Target, a cell wall protein from Dothideomycetes: MKILAILFIAGTAFAFPAPTQGTQKPNCSAQQVQQLSDGIQANLDIQKQELQGVLSLQQLVHAANNSTQNAGNATSTNSCTPSEAQAQAEGEFVSEQKKVLDIQTKGIQIRAENQKIAAQLNSPAASGLAVVAMAQVLEMMQVQMLKGGGNNDVKLLNMLVKEVNDGTKQNEMNKMAAESQQCEANQ

Starting design, a 67-residue minibinder: MIYSFDAKEVKEFVKGFSVEQLKEMLEIVQSAADASEGFPWFQKQFRKLLKIVEEALEEKEKEEAAR

Here is the predicted structure of the unmutated complex.
């Protein structure tokens, strides 16, 4: 099976489409900056849940791969009939996959709201939030592609762990960028 | 950090998605594109994804209508 070619070419930096001035004097308030920072933190909290879900899917895939090897050579007695054990394992994977997709949907909704607030503020976080938007779309496609076993799932899940960690680092930078915006205090 | 994708491989993968999955993905990609206005490189990438998902949805709906 071909690997999804969502391969991240690390080390290539593209110029952002427009210069961003992080010290612009926009029509903003410290309350709006805090709202954006809190929204980015909410996405960071979701990304912790997403990472745990991806790690859980990894464990389920490794267990499924080991059961296939054992079914070929082993006289395992630790489960129901082989077909009942297979059906239960497939159900557990589908349930966990749905849980991760729901977590990802929540993260996508929060990120979209963060982008709306960032645009209202002309926030220095705006470009980094677009990076997160692309990553979230591609990561969701990758989770939907998982089949519940096999070497392609192992490769996808290894990529997903790295991508969620990279997305977390991006949102940490986005939060710092958002908090760097100086709004005029009420004079 | 910049994300990119191979359009041919994404096109093959979305063929396995249901109509409901494709409709949801279309909304998600459209929302990401709209929210990323002002960033032409990301707009180009999201428009590529939109086209792939739109074509897959049309094909899947055509198959269902022909049954």
């Amino acid at each position: 099976m071909k690997i999804l070619a969502i391969l991240f070419i690390a080390g290539t930096a593209f110029a952002f489409p427009a210069p961003t001035q992080g010290t612009q004097k926009p029509n903003c308030s410290a309350q709006q900056v805090q709202q954006l920072s809190d929204g980015i933190q909410a996405n960071l909290d979701i990304q912790k849940q997403e990472l745990q879900g991806v790690l859980s899917l990894q464990q389920l895939v490794h267990a499924a791969n080991n059961s296939t090897q054992n079914a070929g050579n082993a006289t395992s007695t630790n489960s129901c009939t082989p077909s009942e054990a297979q059906a239960q394992a497939e159900g557990e994977f589908v349930s966990e996959q749905k849980k991760v997709l729901d977590i990802q949907t929540k993260g996508i909704q929060i990120r979209a709201e963060n982008q709306k607030i960032a645009a209202q503020l002309n926030s220095p976080a705006a470009s980094g939030l677009a990076v997160v938007a692309m990553a979230q779309v591609l990561e969701m496609m990758q989770v939907q592609m998982l089949k519940g076993g096999g070497n392609n799932d192992v490769k996808l899940l290894n990529m997903l762990v790295k991508e969620v960690n990279d997305g977390t680092k991006q949102n940490e930078m986005n939060k710092m960028a958002a908090e760097s915006q100086q709004c005029e205090a009420n004079q | 950090m910049i994300y990119s994708f191979d359009a041919k491989e994404v096109k093959e993968f979305v063929k396995g998605f249901s109509v409901e999955q494709l409709k949801e993905m279309l909304e998600i990609v459209q929302s990401a594109a709209d929210a990323s206005e002002g960033f032409p490189w990301f707009q180009k990438q999201f428009r590529k994804l939109l086209k792939i998902v739109e074509e897959a949805l049309e094909e899947k709906e055509k198959e269902e209508a022909a049954r």

The site is a helical, largely nonpolar surface running from target Ile108 to Met145. It includes Met134, Met140, Met141 and Met145, with Arg111, Gln115 and Gln144 among its polar residues. The binder meets it with three helices and their adjoining loops. All structures and binding outcomes here come from prediction, and none has been measured.

Trial 1 makes p.Phe13Asn in the binder's first helix, which is predicted to stabilize the complex. The phenylalanine rests against target Met145, and the smaller, polar asparagine keeps that contact. The position apparently needs no aromatic ring, though the contacts do not explain the gain. Asn13 is carried forward in the best design so far.

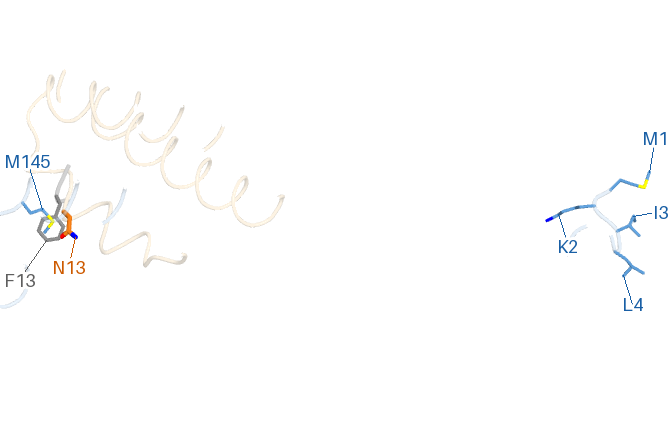
Binder p.Phe13Asn with target Met145 and Met1 to Leu4, showing the old side chain in gray, the new one in orange and target residues in blue. Dashes in these pictures mark polar contacts in a single prediction; the discussion ignores those that don't recur across predictions.

Trial 2 tries p.Val14Leu in the same helix, and affinity is expected to stay about level. Neither side chain holds a lasting contact with the target, so the added bulk seems to go unused. Target Met141 loses binder Val10 as a neighbor and gains Leu49. Val14 stays.

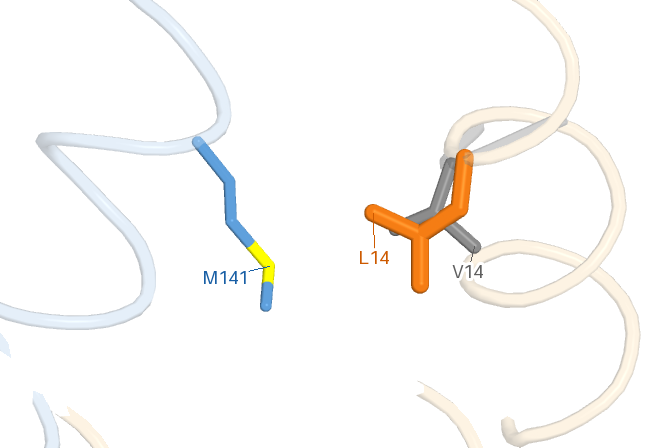
Binder p.Val14Leu with target Met141.

In trial 3, p.Phe46Pro in the third helix is predicted to destabilize the complex severely. Phe46 lies against target Ala133 and Met134, whereas the proline variant cannot be placed on the target with confidence. Proline removes the large nonpolar ring and lacks the backbone NH needed for helical hydrogen bonding, so both packing and fold may suffer. Phe46 is retained.

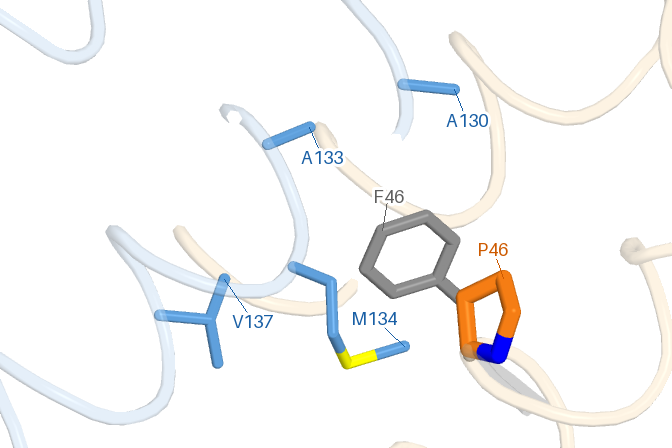
Binder p.Phe46Pro, laid onto the earlier design's pose, with target Ala130, Ala133, Met134 and Val137.

Trial 4 places p.Phe39Asn in the loop between the second and third helices, with no appreciable change in predicted binding. Phe39 covers target Ala126 and Ser127, while asparagine only grazes Ser127 and Ala130. Elsewhere, binder Val14 comes against target Met141. The ring's contacts appear to be worth little, but the substitution is not adopted.

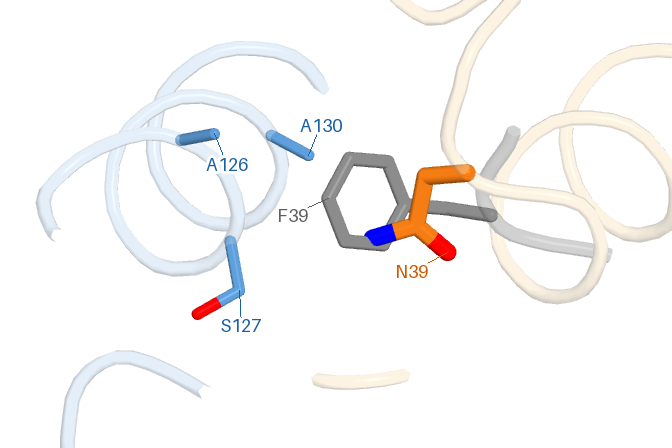
Binder p.Phe39Asn with target Ala126, Ser127 and Ala130.

Trial 5 combines p.Glu24Leu/p.Phe39Leu and is expected to enhance affinity. In the second helix, Glu24 only skims target Thr105, Met140 and Gln144, whereas Leu24 settles against Met140, a contact that binder Met25 gives up. In the loop, Leu39 trades the ring's packing for light contact with target Ala126, Ser127 and Ala130. Binder Asn13 and Val14 also reach target Met141, and binder Gln21 meets target Gln144.

Leucine is a plausible improvement over a charged carboxylate beside methionine, but neither substitution is tested alone, so the gain belongs to the pair. Both join Asn13 in the best design so far.

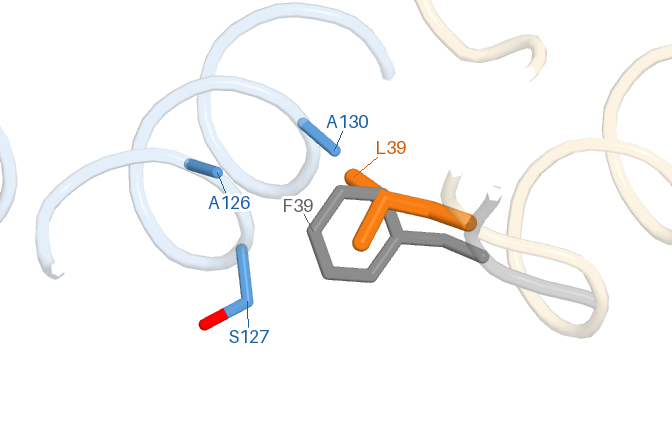
Binder p.Phe39Leu with target Ala126, Ser127 and Ala130.

With p.Phe42Tyr in the third helix, trial 6 leaves the predicted stability of the complex essentially unchanged. Phe42 sits against target Ser127, Ala130 and Val131, and tyrosine keeps the nonpolar partners but not the serine. The ring that the two residues share probably does the work, since the added hydroxyl finds no hydrogen bond to the target. Phe42 stays.

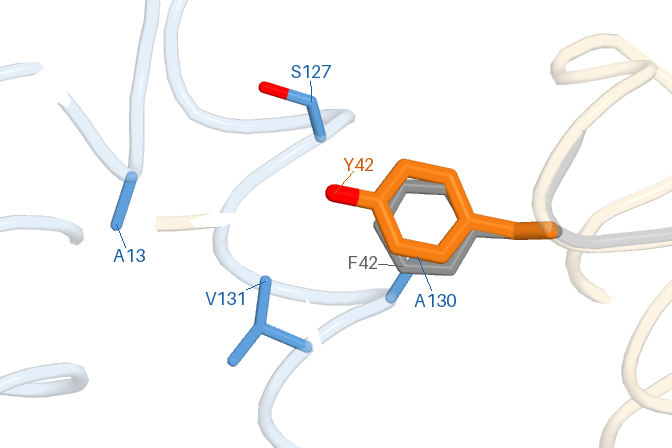
Binder p.Phe42Tyr with target Ser127, Ala130 and Val131, the old binder laid onto the new pose.

Trial 7 introduces p.Ser36Asn in the second helix and is predicted neither to improve nor to impair binding. Both side chains hydrogen-bond to target Gln115, and asparagine also reaches Ala130. However, binder Val29 parts from target Val137, and binder Ala35 from target Ala112. These changes may offset each other, and Ser36 is kept.

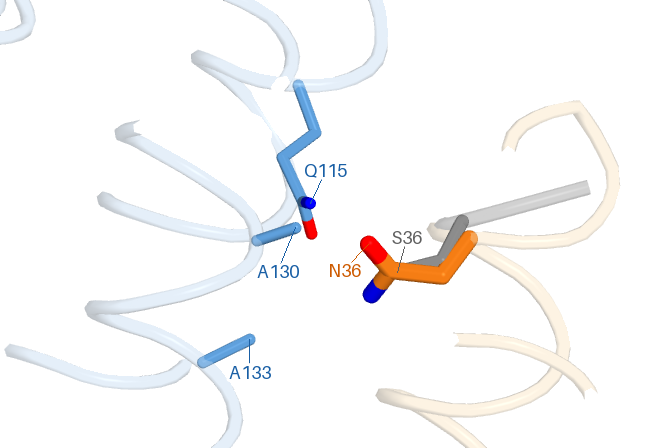
Binder p.Ser36Asn with target Gln115, Ala130 and Ala133.

For p.Gln21Ser in trial 8, also in the second helix, expected affinity is much the same. Gln21 leans on target Gln144, and the shorter serine hydrogen-bonds to it instead. A bond between polar groups that could otherwise pair with water often brings little net benefit, which may be the case here. Gln21 remains.

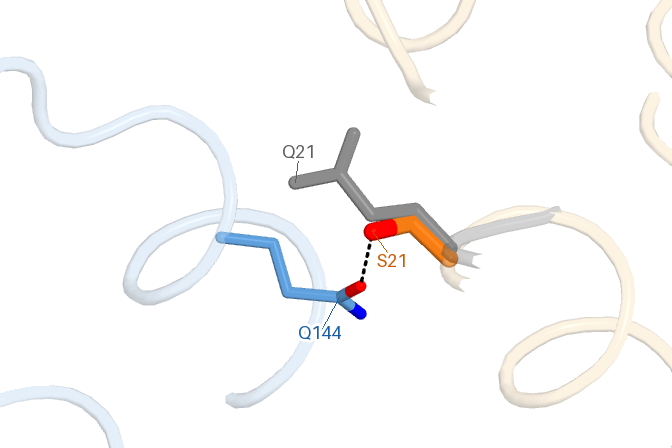
Binder p.Gln21Ser with target Gln144.

Trial 9 makes p.Phe17Leu in the loop after the first helix, with a neutral predicted effect on the complex. Phe17 spans target Met141, Gln144 and Met145, and leucine loses Met141. Meanwhile, binder Met25 gains target Val137 and Met140, possibly making up for the smaller side chain. The best design so far keeps Phe17.

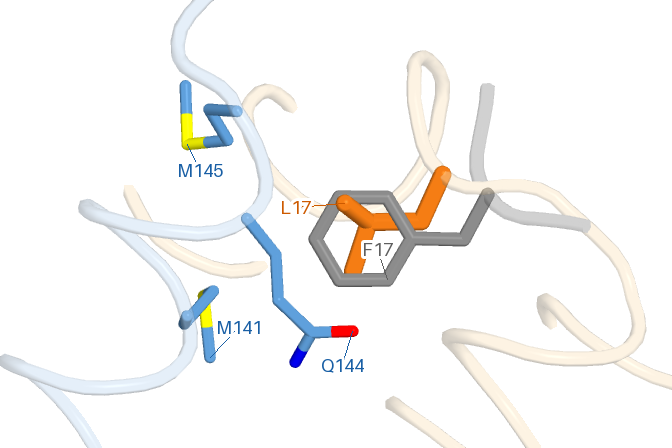
Binder p.Phe17Leu with target Met141, Gln144 and Met145.

Trial 10 pairs p.Gly16Gln/p.Phe17Leu in that loop, and predicted binding holds roughly steady. Gly16 has no stable partner on the target, and glutamine merely brushes Met145 and Lys147. Leu17 retains only Gln144 from the phenylalanine's contacts, while binder Met25 again meets target Val137 and Met140. The glutamine seems too peripheral to add much, and neither substitution is kept.

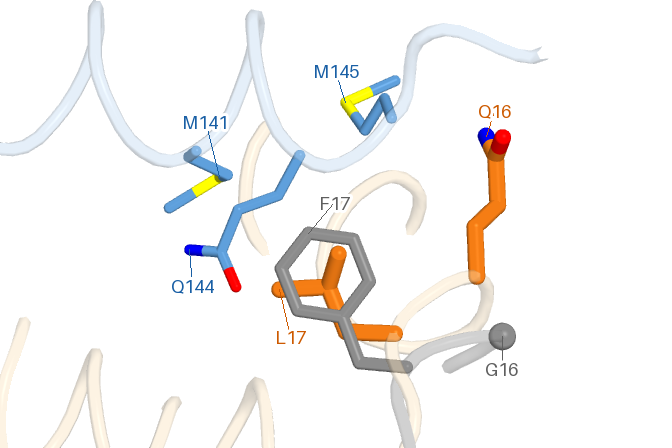
Binder p.Gly16Gln/p.Phe17Leu with target Met141, Gln144 and Met145.

In trial 11, p.Ala35Asp/p.Leu39Glu is expected to reduce affinity sharply. Ala35, in the second helix, fits against target Ala112 and Gln115, but aspartate loses both and only glances off Ala126. Glu39 keeps none of the leucine's light contacts, and binder Val29 leaves target Val137. The cost of bringing negative charge against a mostly uncharged surface may be responsible, although this trial cannot separate the two substitutions. Both are discarded.

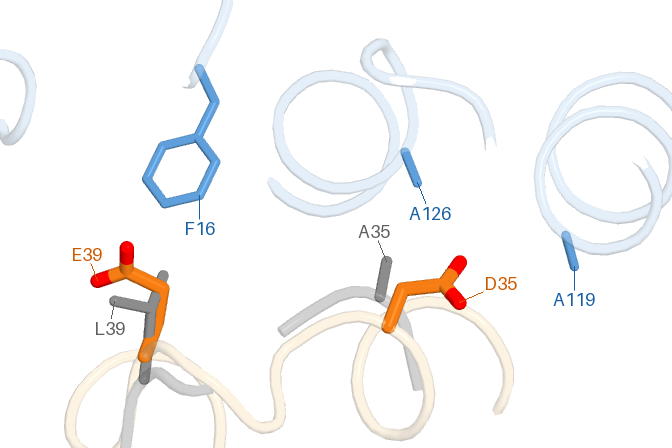
Binder p.Ala35Asp/p.Leu39Glu with target Phe16, Ala119 and Ala126, the old binder laid onto the new pose.

Trial 12 tests p.Tyr3Met/p.Phe17Leu and is predicted to leave the complex about as stable as before. In the binder's N-terminal loop, methionine contacts target Val131 just as tyrosine does, suggesting that either can supply the nonpolar surface. Leu17 again holds only target Gln144, and binder Met25 picks up Val137 and Met140, while binder Ala35 slips off target Ala112. The pair is not carried forward.

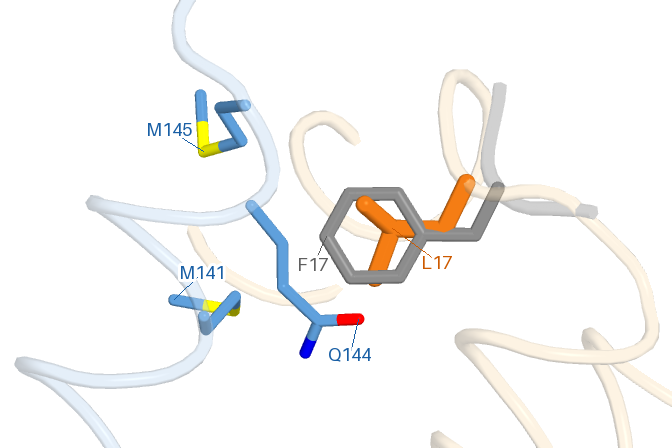
Binder p.Phe17Leu with target Met141, Gln144 and Met145.

Trial 13 joins p.Ala35Asp/p.Phe42Tyr, which is predicted to impair binding greatly. Asp35 forms a salt bridge with target Arg111 and stays against Ala112, but loses the alanine's contact with Gln115. Tyr42 keeps target Ala130 and Val131 and loses Ser127, as it does on its own.

Because the tyrosine alone is neutral in trial 6, the aspartate is the likely cause. Even a salt bridge may not repay the cost of stripping water from a carboxylate in a spot that suits alanine, and aspartate is also a poorer helix former. The pair is dropped.

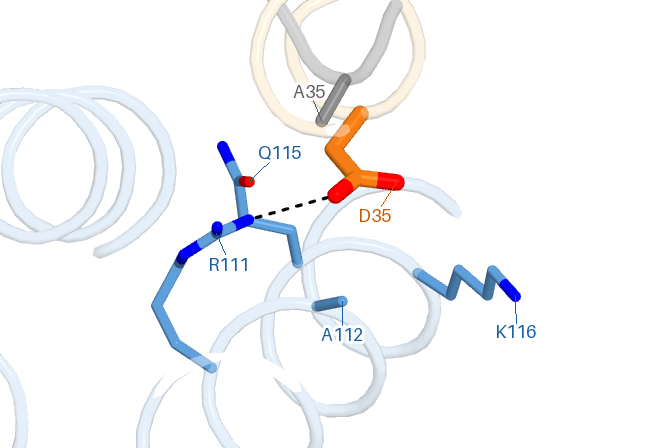
Binder p.Ala35Asp with target Arg111, Ala112, Gln115 and Lys116.

Trial 14 takes p.Leu39Glu alone, with little shift in expected affinity. Where leucine lightly touches target Ala126, Ser127 and Ala130, glutamate lies against the latter two and hydrogen-bonds to the Ser127 backbone. Binder Phe42 also gains target Met134. This loop position evidently accepts a charge, which points to Asp35 as the main liability in trial 11 too. Leu39 stays.

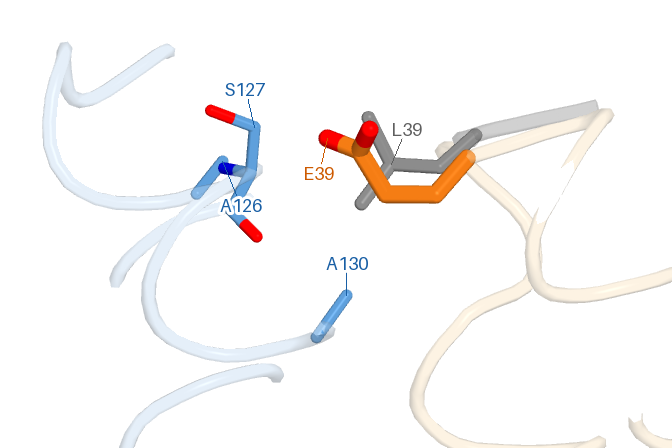
Binder p.Leu39Glu with target Ala126, Ser127 and Ala130.

In trial 15, p.Phe5Tyr/p.Asn13Phe is predicted to destabilize the complex. Tyr5, in the N-terminal loop, preserves the phenylalanine's contacts with target Met134 and Leu138. Phe13 keeps target Met145 but exchanges the asparagine's Met141 contact for target Ile3. The pose shifts, with binder Met1 meeting target Phe8 and binder Tyr3 meeting target Ile6 and Phe8.

These added contacts with the target's N-terminal segment bring no net predicted benefit. The loss agrees with the preference for Asn13 in trial 1, though Tyr5 may contribute. Neither substitution is kept.

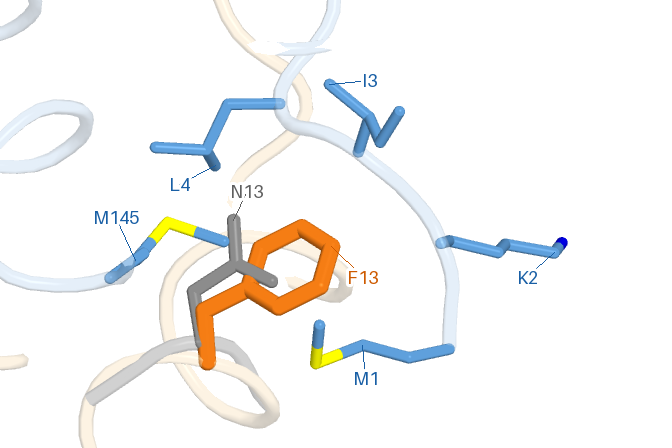
Binder p.Asn13Phe with target Met145 and Met1 to Leu4, the old binder laid onto the new pose.

The best design overall comes from trial 5 and carries p.Phe13Asn/p.Glu24Leu/p.Phe39Leu. It is predicted to bind far better than the starting design, and its interface is modelled with confidence.

Final design: MIYSFDAKEVKENVKGFSVEQLKLMLEIVQSAADASEGLPWFQKQFRKLLKIVEEALEEKEKEEAAR

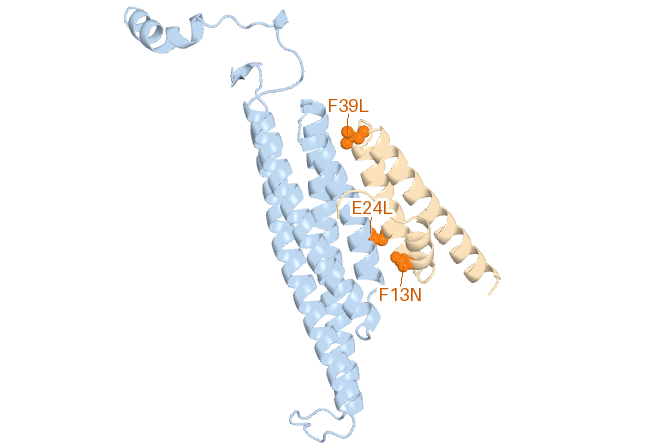
The whole final complex, with the target in pale blue, the binder in pale orange and side chains that differ from the start as orange spheres.

Against this target, the predictions favor broad nonpolar cover of the methionine-rich surface. Binder Phe5, Phe46 and Leu49 surround target Met134, while Val10, Val14, Phe17 and Met25 gather around Met141. Binder Leu24 and Ile28 cover target Met140, Ile28 and Val29 meet Val137, and an aromatic ring at 42 lies over Ala130 and Val131. Several of these residues are never varied, so their roles rest on modelled contacts alone.

At binder position 13, asparagine is preferred to phenylalanine, and leucine at 24 is favored as part of a pair with Leu39. The predictions also favor a small, uncharged alanine at 35 beside target Ala112, and a polar side chain at 36 that can hydrogen-bond to target Gln115. There is latitude for leucine at 17, serine at 21, and aromatic, aliphatic, polar or acidic residues at 39. The substitutions to avoid are proline at 46 and, by inference from both pairs containing it, aspartate at 35, even with target Arg111 within reach.